Side-chain replacements in a nanobody modelled against a DUF2147 protein

The target was a DUF2147 domain-containing protein from Sphingomonadaceae, possibly a single domain of it.

Target sequence: MVAALLALAVLAGGPAPASPVDGTWHNPKNSVAVKTGVCPDRTAGDTLCGWVVRADDEAQADARDGGTPKLIGAALLRDYRPSGHNKWSGEIFVPDMGRTFGSTLTLVDANTIAVKGCLVGGFFCKTQTWHRG

Starting nanobody, numbered sequentially rather than by an antibody scheme: QVQLQESGGGLVQPGGSLRLSCAASGDTSGIYRTGWYRQAPGHQRELVAVKSSNDNTRYTESVKGRFTISRDNARKMVYLQMNSLKPEDTAVYYCNARVLLGFTVAADYYEYWGQGTQVTVSS

A model of the two together, with the target as the first chain:
């Protein structure tokens, strides 16, 4: 499987086309930007991961206070897998709390994603809308 | 909504101690940081101590080794133990909480403040 995927990528001229959910997305205050893409340690091309690529000084300070000393480069969206039409489920790391929550990400339109994080059991959830850019 | 109410301020001699308390009520589930700030006459409000939800702390330099922030999650209380008090510690002390708008990064938050409690250190 792994050797066949590597050979296919080489022989087929590269990886699969980018998903509509791939790109750079920012939080509502535009204090942090997250780059999304396929998870690097997975053989399936439909996984979703995201890393912080931009953060202002306050966001970095809050993350340090929460136990995340290096916010830029941090893996925020972790091991998301398809869970429906334009939906992925995985885990979101919240640097300011130093905690990971179960999460659903929905592609609302070409420039908008909804990121929902929930406490254990899915009982208490908060949703935030992120925008491409 | 989070409501914060401070108590424990008062008049104390130099070298004395006070313990400030802050009771939190309402929807506290998204609080990622609690803290104490102070404001002396003619000065801007300044950070004194913060405690993150994962228990990391940070103090302004002038209070390190003398003040200790702590939290009791079961009672929804935040405390500031102030030892070896000096006249320059005289100020109104405010309890502060930051609540995430979502379970994402910090820069999207609401900030809540108490009404303040006066601490006066004088001989």

Binding was never measured, and every structure and outcome below is a computed prediction.

1. The first design carried glutamine in place of Ser53 in CDR2, and predicted binding held steady. The serine had only grazed the target's Asp96 and Met97, and the longer glutamine found no lasting partner. The starting nanobody remained the parent, the best design so far.

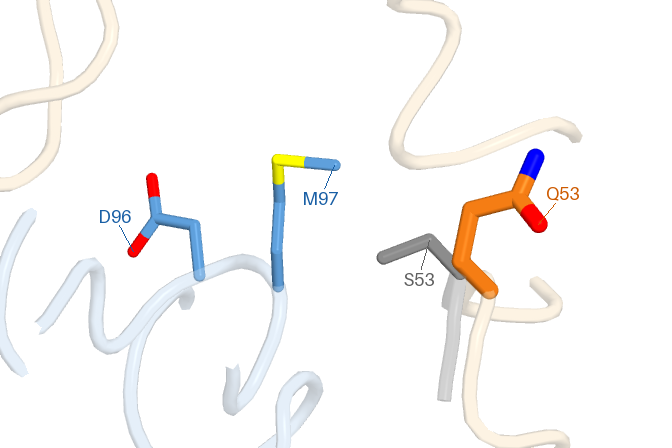
Glutamine in place of Ser53 beside target Asp96 and Met97, with the old side chain gray, the new one orange and target residues blue, as in every close-up. Here and below, any dashes link polar atoms that lie close in one sampled model; some don't hold up in repeat predictions, and the text doesn't count them.

2. With leucine in place of Gly30 in CDR1, the design was expected to come out ahead of the parent. Glycine had made no stable contact, whereas leucine lay against the target's Lys126, and the binder's Phe103 also reached target Cys118. The added nonpolar surface probably helped, since much of a lysine side chain is hydrocarbon. This design became the parent.

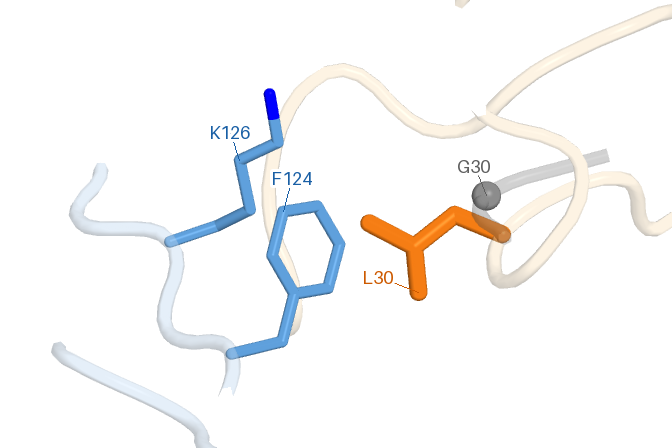
Leucine in place of Gly30, with target Phe124 and Lys126.

3. With isoleucine in place of Thr104 in CDR3, the nanobody likely ranked alongside the parent as a binder. Threonine had rested on the target's Ile92, Val115, Gln128 and Trp130 and hydrogen-bonded to Gln128. Isoleucine lost that bond and the Val115 contact, but the binder's Val105 and Ala106 gained contacts with target Pro95 and Asp96, perhaps in compensation. The replacement was set aside.

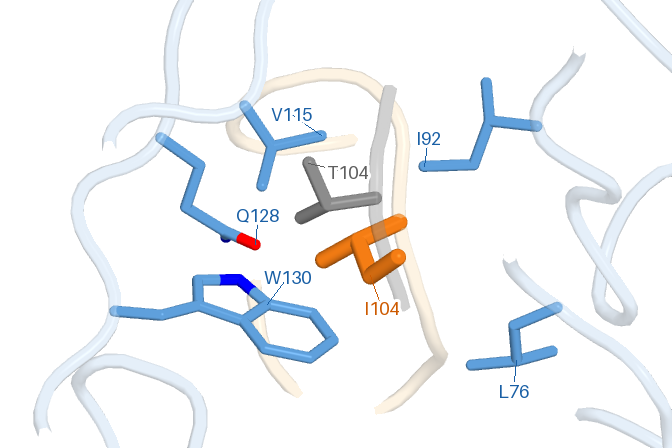
Isoleucine in place of Thr104, with target Leu76, Ile92, Val115, Gln128 and Trp130.

4. Tyrosine in place of Asn56 in CDR2, together with aspartate in place of Gly102 and proline in place of Ala107 in CDR3, likely favored complex formation. Tyr56 exchanged a hydrogen bond to the target's Asp65 backbone for packing across Asp65, Gly66 and Gly67, where glycines leave room for a flat ring. Asp102 lay against target Lys126, which the glycine had only brushed, and hydrogen-bonded to Gln128. Pro107 met target Val94 and Asp96, whereas the alanine had engaged Lys29 and Ala59. The binder's Arg33 gained a salt bridge to target Asp62, although Leu30 left Lys126. No single replacement could be credited, and all three passed into the new parent.

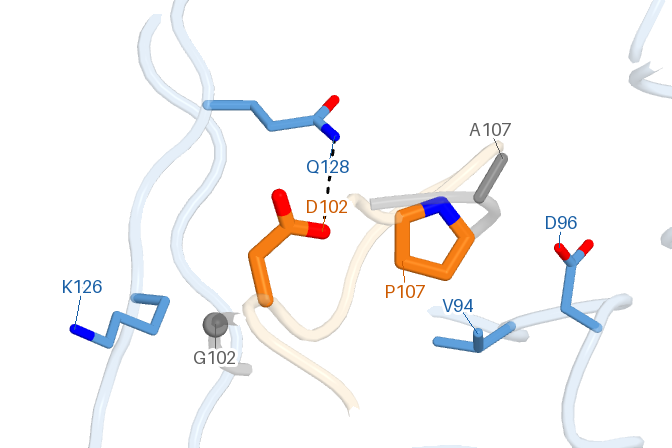
Proline in place of Ala107 and aspartate in place of Gly102, with the old binder laid onto the new pose, beside target Val94, Asp96, Lys126 and Gln128.

5. Leucine in place of Tyr56 yielded a nanobody predicted to grip the target just as firmly as the parent. The ring's packing on target Asp65, Gly66 and Gly67 dwindled to glancing contact, so close packing there did not appear essential. Tyrosine was retained.

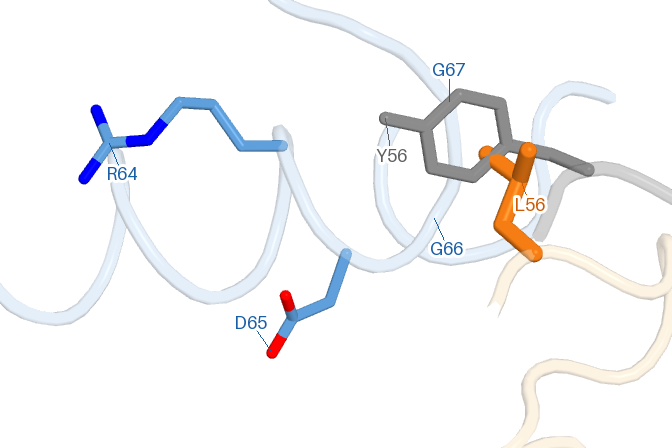
Leucine in place of Tyr56, with target Arg64, Asp65, Gly66 and Gly67.

6. For the design with isoleucine in place of Phe103, lysine in place of Thr104 and glycine in place of Ala106, the modelled interface bound far worse. It could not be placed reliably on the target, so its contacts were unknown. In the parent, Phe103 had covered target Phe101, Gly117, Cys118 and Leu119, Thr104 had met Ile92, Val115 and Gln128, and Ala106 had made only faint contacts. Losing the ring, charging a largely nonpolar site or loosening the loop could each have contributed. None of the three was kept.

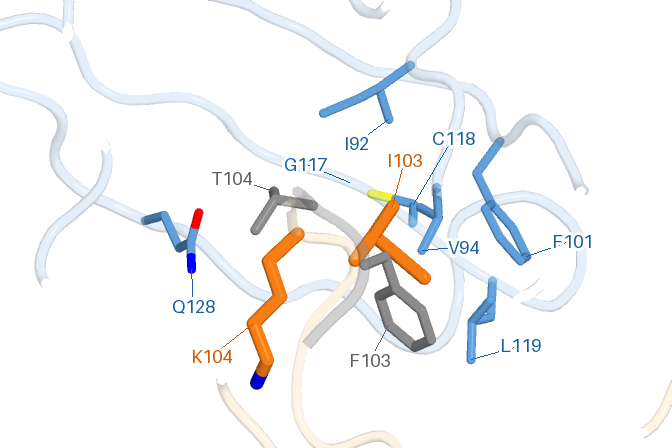
Isoleucine in place of Phe103 and lysine in place of Thr104, with target Ile92, Val94, Phe101, Gly117, Cys118, Leu119 and Gln128.

7. Histidine was tried in place of Arg33 in CDR1, and predicted binding dropped. Arginine had formed salt bridges with the target's Asp62 and Asp65, whereas histidine only skimmed Asp65. Being shorter and mostly uncharged, it presumably could not serve this acidic pair, and Arg33 stayed.

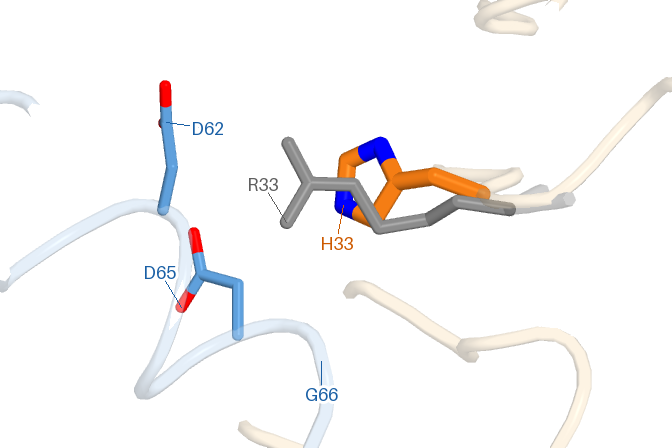
Histidine in place of Arg33, with target Asp62, Asp65 and Gly66.

8. With asparagine in place of Tyr32 in CDR1, and arginine in place of Leu100 and glycine in place of Leu101 in CDR3, the design was expected to fall behind the parent. Tyr32 and Leu100 had both leaned on the target's Met97. Arg100 kept that contact and paired with target Asp96, Asn32 hydrogen-bonded to Asp96 instead, and position 101 remained marginal. The binder's Arg33, however, lost its salt bridge to Asp62. The new polar contacts apparently failed to repay the losses, and the set was discarded.

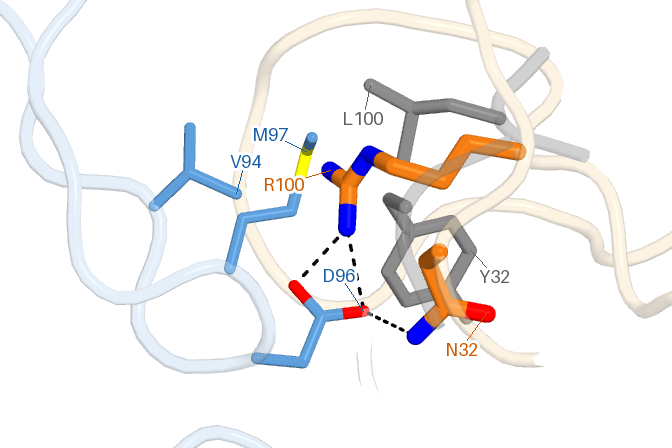
Arginine in place of Leu100 and asparagine in place of Tyr32, with target Val94, Asp96 and Met97.

9. With lysine in place of Tyr32, the nanobody likely ranked far below the parent as a binder. Lysine preserved the contact with target Met97 and added a salt bridge to Asp96, but the neighboring Arg33 again lost its bridge to Asp62. Both designs lacking Tyr32 shared this loss, which suggested that the ring helped to position the arginine. The parent was unchanged.

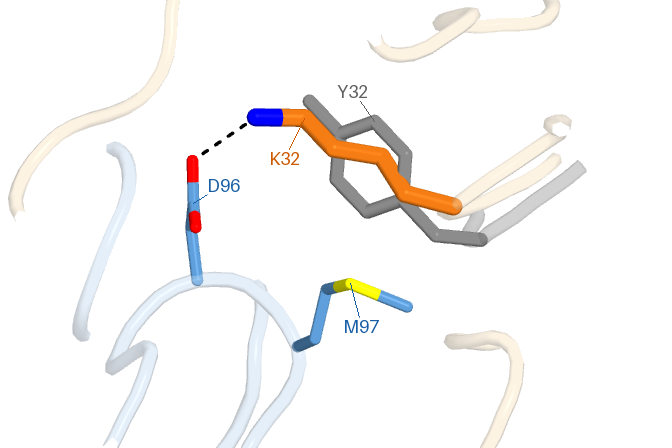
Lysine in place of Tyr32, with target Asp96 and Met97.

10. Isoleucine in place of Thr104, now made in the parent from design 4, likely favored complex formation. It kept the contacts with target Val115 and Gln128 while giving up Ile92 and the hydrogen bond to Gln128, and the binder's Leu100 newly reached target Phe124. The same replacement had been neutral in design 3, so its value seemed to depend on the surrounding loop, where Asp102 now supplied a hydrogen bond to Gln128. This design became the parent.

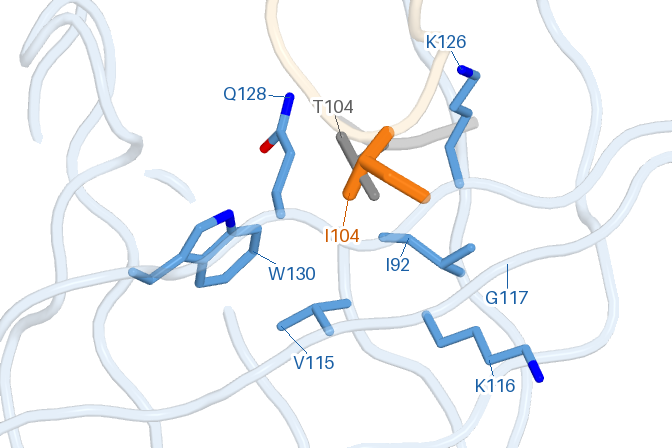
Isoleucine in place of Thr104, with target Ile92, Val115, Lys116, Gly117, Lys126, Gln128 and Trp130.

11. Serine in place of Asn54 in CDR2 gave a nanobody modelled to hold the target as firmly as the parent did. Serine kept the hydrogen bond to the target's Met97 backbone and the contact with Arg99, but lost the bond to Gly66. The binder's Ser52 and Arg33 also lost bonds to the target backbone, perhaps offset by a salt bridge from Arg33 to Asp65. Asparagine was retained.

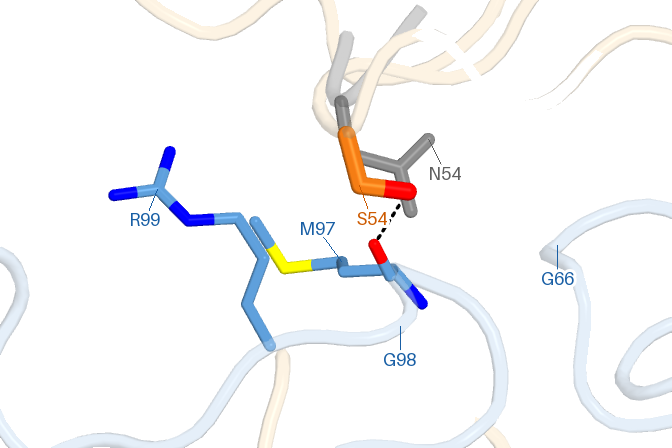
Serine in place of Asn54, with target Gly66, Met97, Gly98 and Arg99.

12. For the design with isoleucine in place of Tyr56, the predicted interface bound worse. Of the tyrosine's partners, target Asp65, Gly66 and Gly67, only Gly67 remained, and the binder's Ser52 lost its hydrogen bond to the Asp65 backbone. Since leucine had been tolerated in an earlier parent, the cause may have been isoleucine's branching close to the main chain more than the missing ring. Tyr56 stayed.

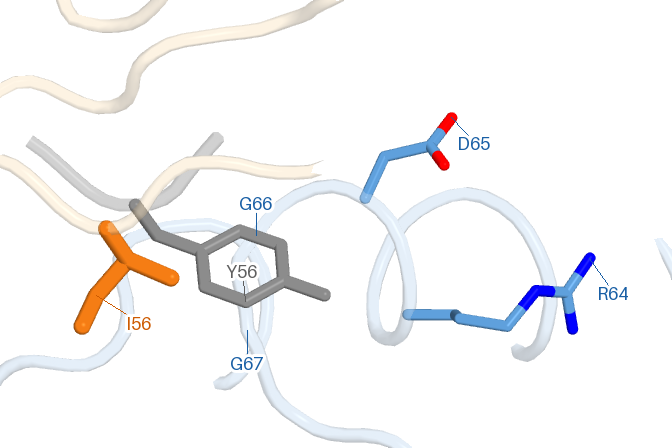
Isoleucine in place of Tyr56, with target Arg64, Asp65, Gly66 and Gly67.

13. Isoleucine was tried in place of Ala106 in CDR3, and binding rose in the model. Alanine had offered a backbone hydrogen bond to the target's Lys29. Isoleucine instead settled against target Val32, taking over that contact from the binder's Val105, while Leu100 reached target Leu119. The larger side chain plausibly seated the loop better on this nonpolar surface, and the design became the parent.

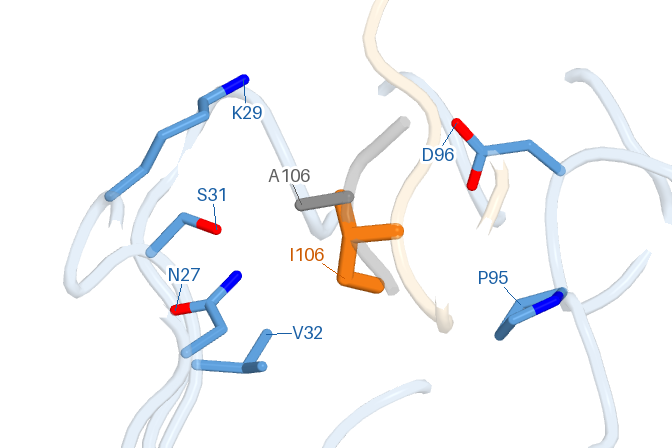
Isoleucine in place of Ala106, with target Asn27, Lys29, Ser31, Val32, Pro95 and Asp96.

14. With aspartate in place of Leu100, serine in place of Phe103 and tyrosine in place of Ile104, the design was expected to finish far behind the parent. Asp100 kept target Met97 but lost Leu119 and Phe124. Ser103 traded the phenylalanine's broad packing for a hydrogen bond to target Gln128. Tyr104 left target Val115 and moved into much of the vacated site, on Phe101, Gly117, Cys118 and Leu119. That ring apparently could not make up for the nonpolar contact lost overall, although the replacements were not separated. All were discarded.

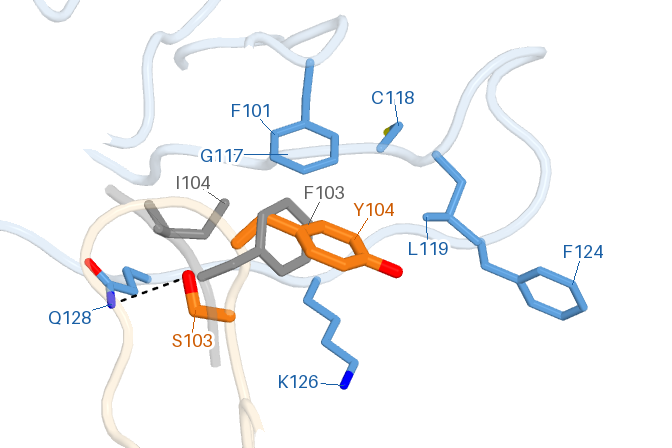
Tyrosine in place of Ile104 and serine in place of Phe103, with target Phe101, Gly117, Cys118, Leu119, Phe124, Lys126 and Gln128.

15. With glutamine in place of Arg98 in CDR3, the nanobody likely ranked far below the parent. The salt bridge to the target's Asp62 vanished, neutral glutamine found no stable partner, and the binder's Leu100 slipped off target Met97 and Leu119. A new hydrogen bond from Tyr109 to Asp62 seemed a poor substitute for the charge pair, and Arg98 was kept.

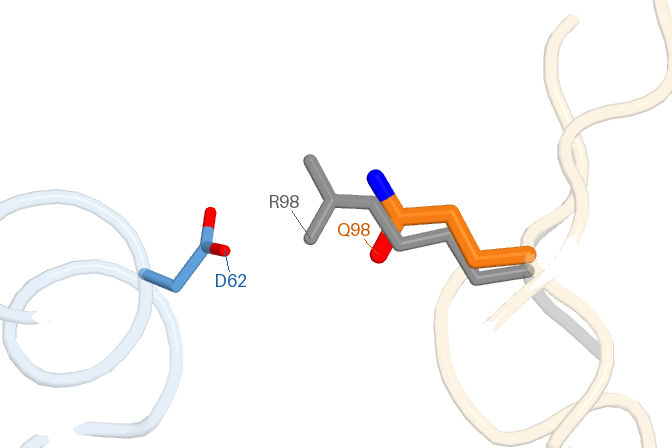
Glutamine in place of Arg98, with target Asp62.

16. Tyrosine in place of Asp102 likely disfavored complex formation by a wide margin. The ring still touched the target's Lys126 but lost the packing and hydrogen bond with Gln128, and the binder's Leu100 withdrew from target Leu119 and Phe124. A compact, negatively charged hydrogen-bond acceptor probably suited this site beside a lysine better. Aspartate was retained.

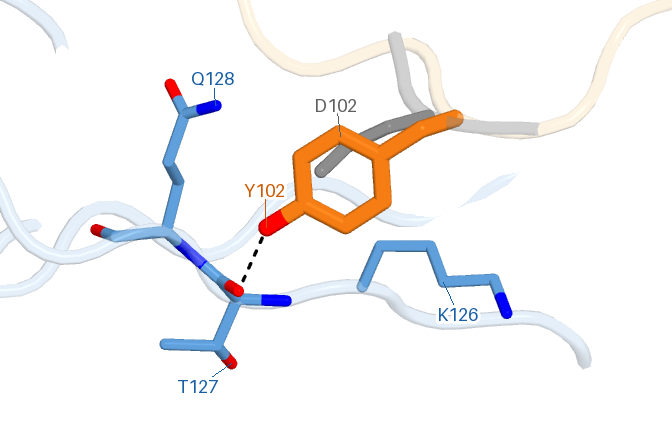
Tyrosine in place of Asp102, with target Lys126, Thr127 and Gln128.

17. Asparagine in place of Tyr109 in CDR3 yielded a nanobody predicted to grip the target far less firmly than the parent. Tyrosine had only grazed target Glu58 and Asp62, and asparagine made no lasting contact, so direct contacts did not explain the size of the effect. The binder's Asn54 and Arg58 also lost contacts, hinting that the ring supported the overall pose. The replacement was not kept.

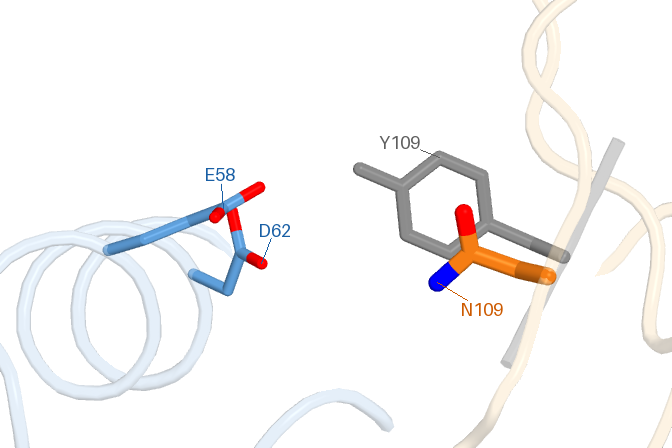
Asparagine in place of Tyr109, with target Glu58 and Asp62.

Design 13 was the best overall, with a confidently modelled interface and far better predicted binding than the starting nanobody. It carried Leu30, Tyr56, Asp102, Ile104, Ile106 and Pro107.

Final sequence: QVQLQESGGGLVQPGGSLRLSCAASGDTSLIYRTGWYRQAPGHQRELVAVKSSNDYTRYTESVKGRFTISRDNARKMVYLQMNSLKPEDTAVYYCNARVLLDFIVIPDYYEYWGQGTQVTVSS

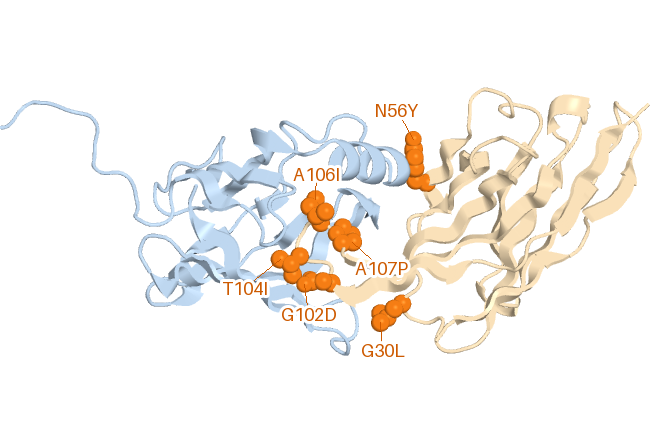
The whole final complex, with the target pale blue, the binder pale orange and the side chains that differ from the start as orange spheres.

The predictions favored a binder that met an acidic region of the target with arginines and a nonpolar surface with CDR3. In the first, the binder's Arg33 and Arg98 paired with target Asp62, and Arg58 with Asp65. On the second, Phe103 lay across target Phe101, Gly117, Cys118, Leu119 and Phe124, flanked by aliphatic residues: Leu100 on Met97, Leu119 and Phe124, Ile104 on Val115, Val105 on Leu76, Ile92 and Trp130, and Ile106 on Val32. Leucine at binder position 30 added packing on target Phe124, and aspartate suited position 102, beside target Lys126 and Gln128. Tyrosine was preferred at positions 32 and 109 despite modest direct contact, whereas positions 53 and 54 tolerated the polar alternatives tried.

The predictions argued against removing the charge at binder positions 33 or 98, and against lysine at 32, isoleucine at 56, tyrosine at 102 and asparagine at 109. They also disfavored, though only in combined replacements, losing Phe103 or placing charges at 100 and 104. New polar contacts with target Asp96 brought no predicted gain when Arg33 lost its hold on Asp62.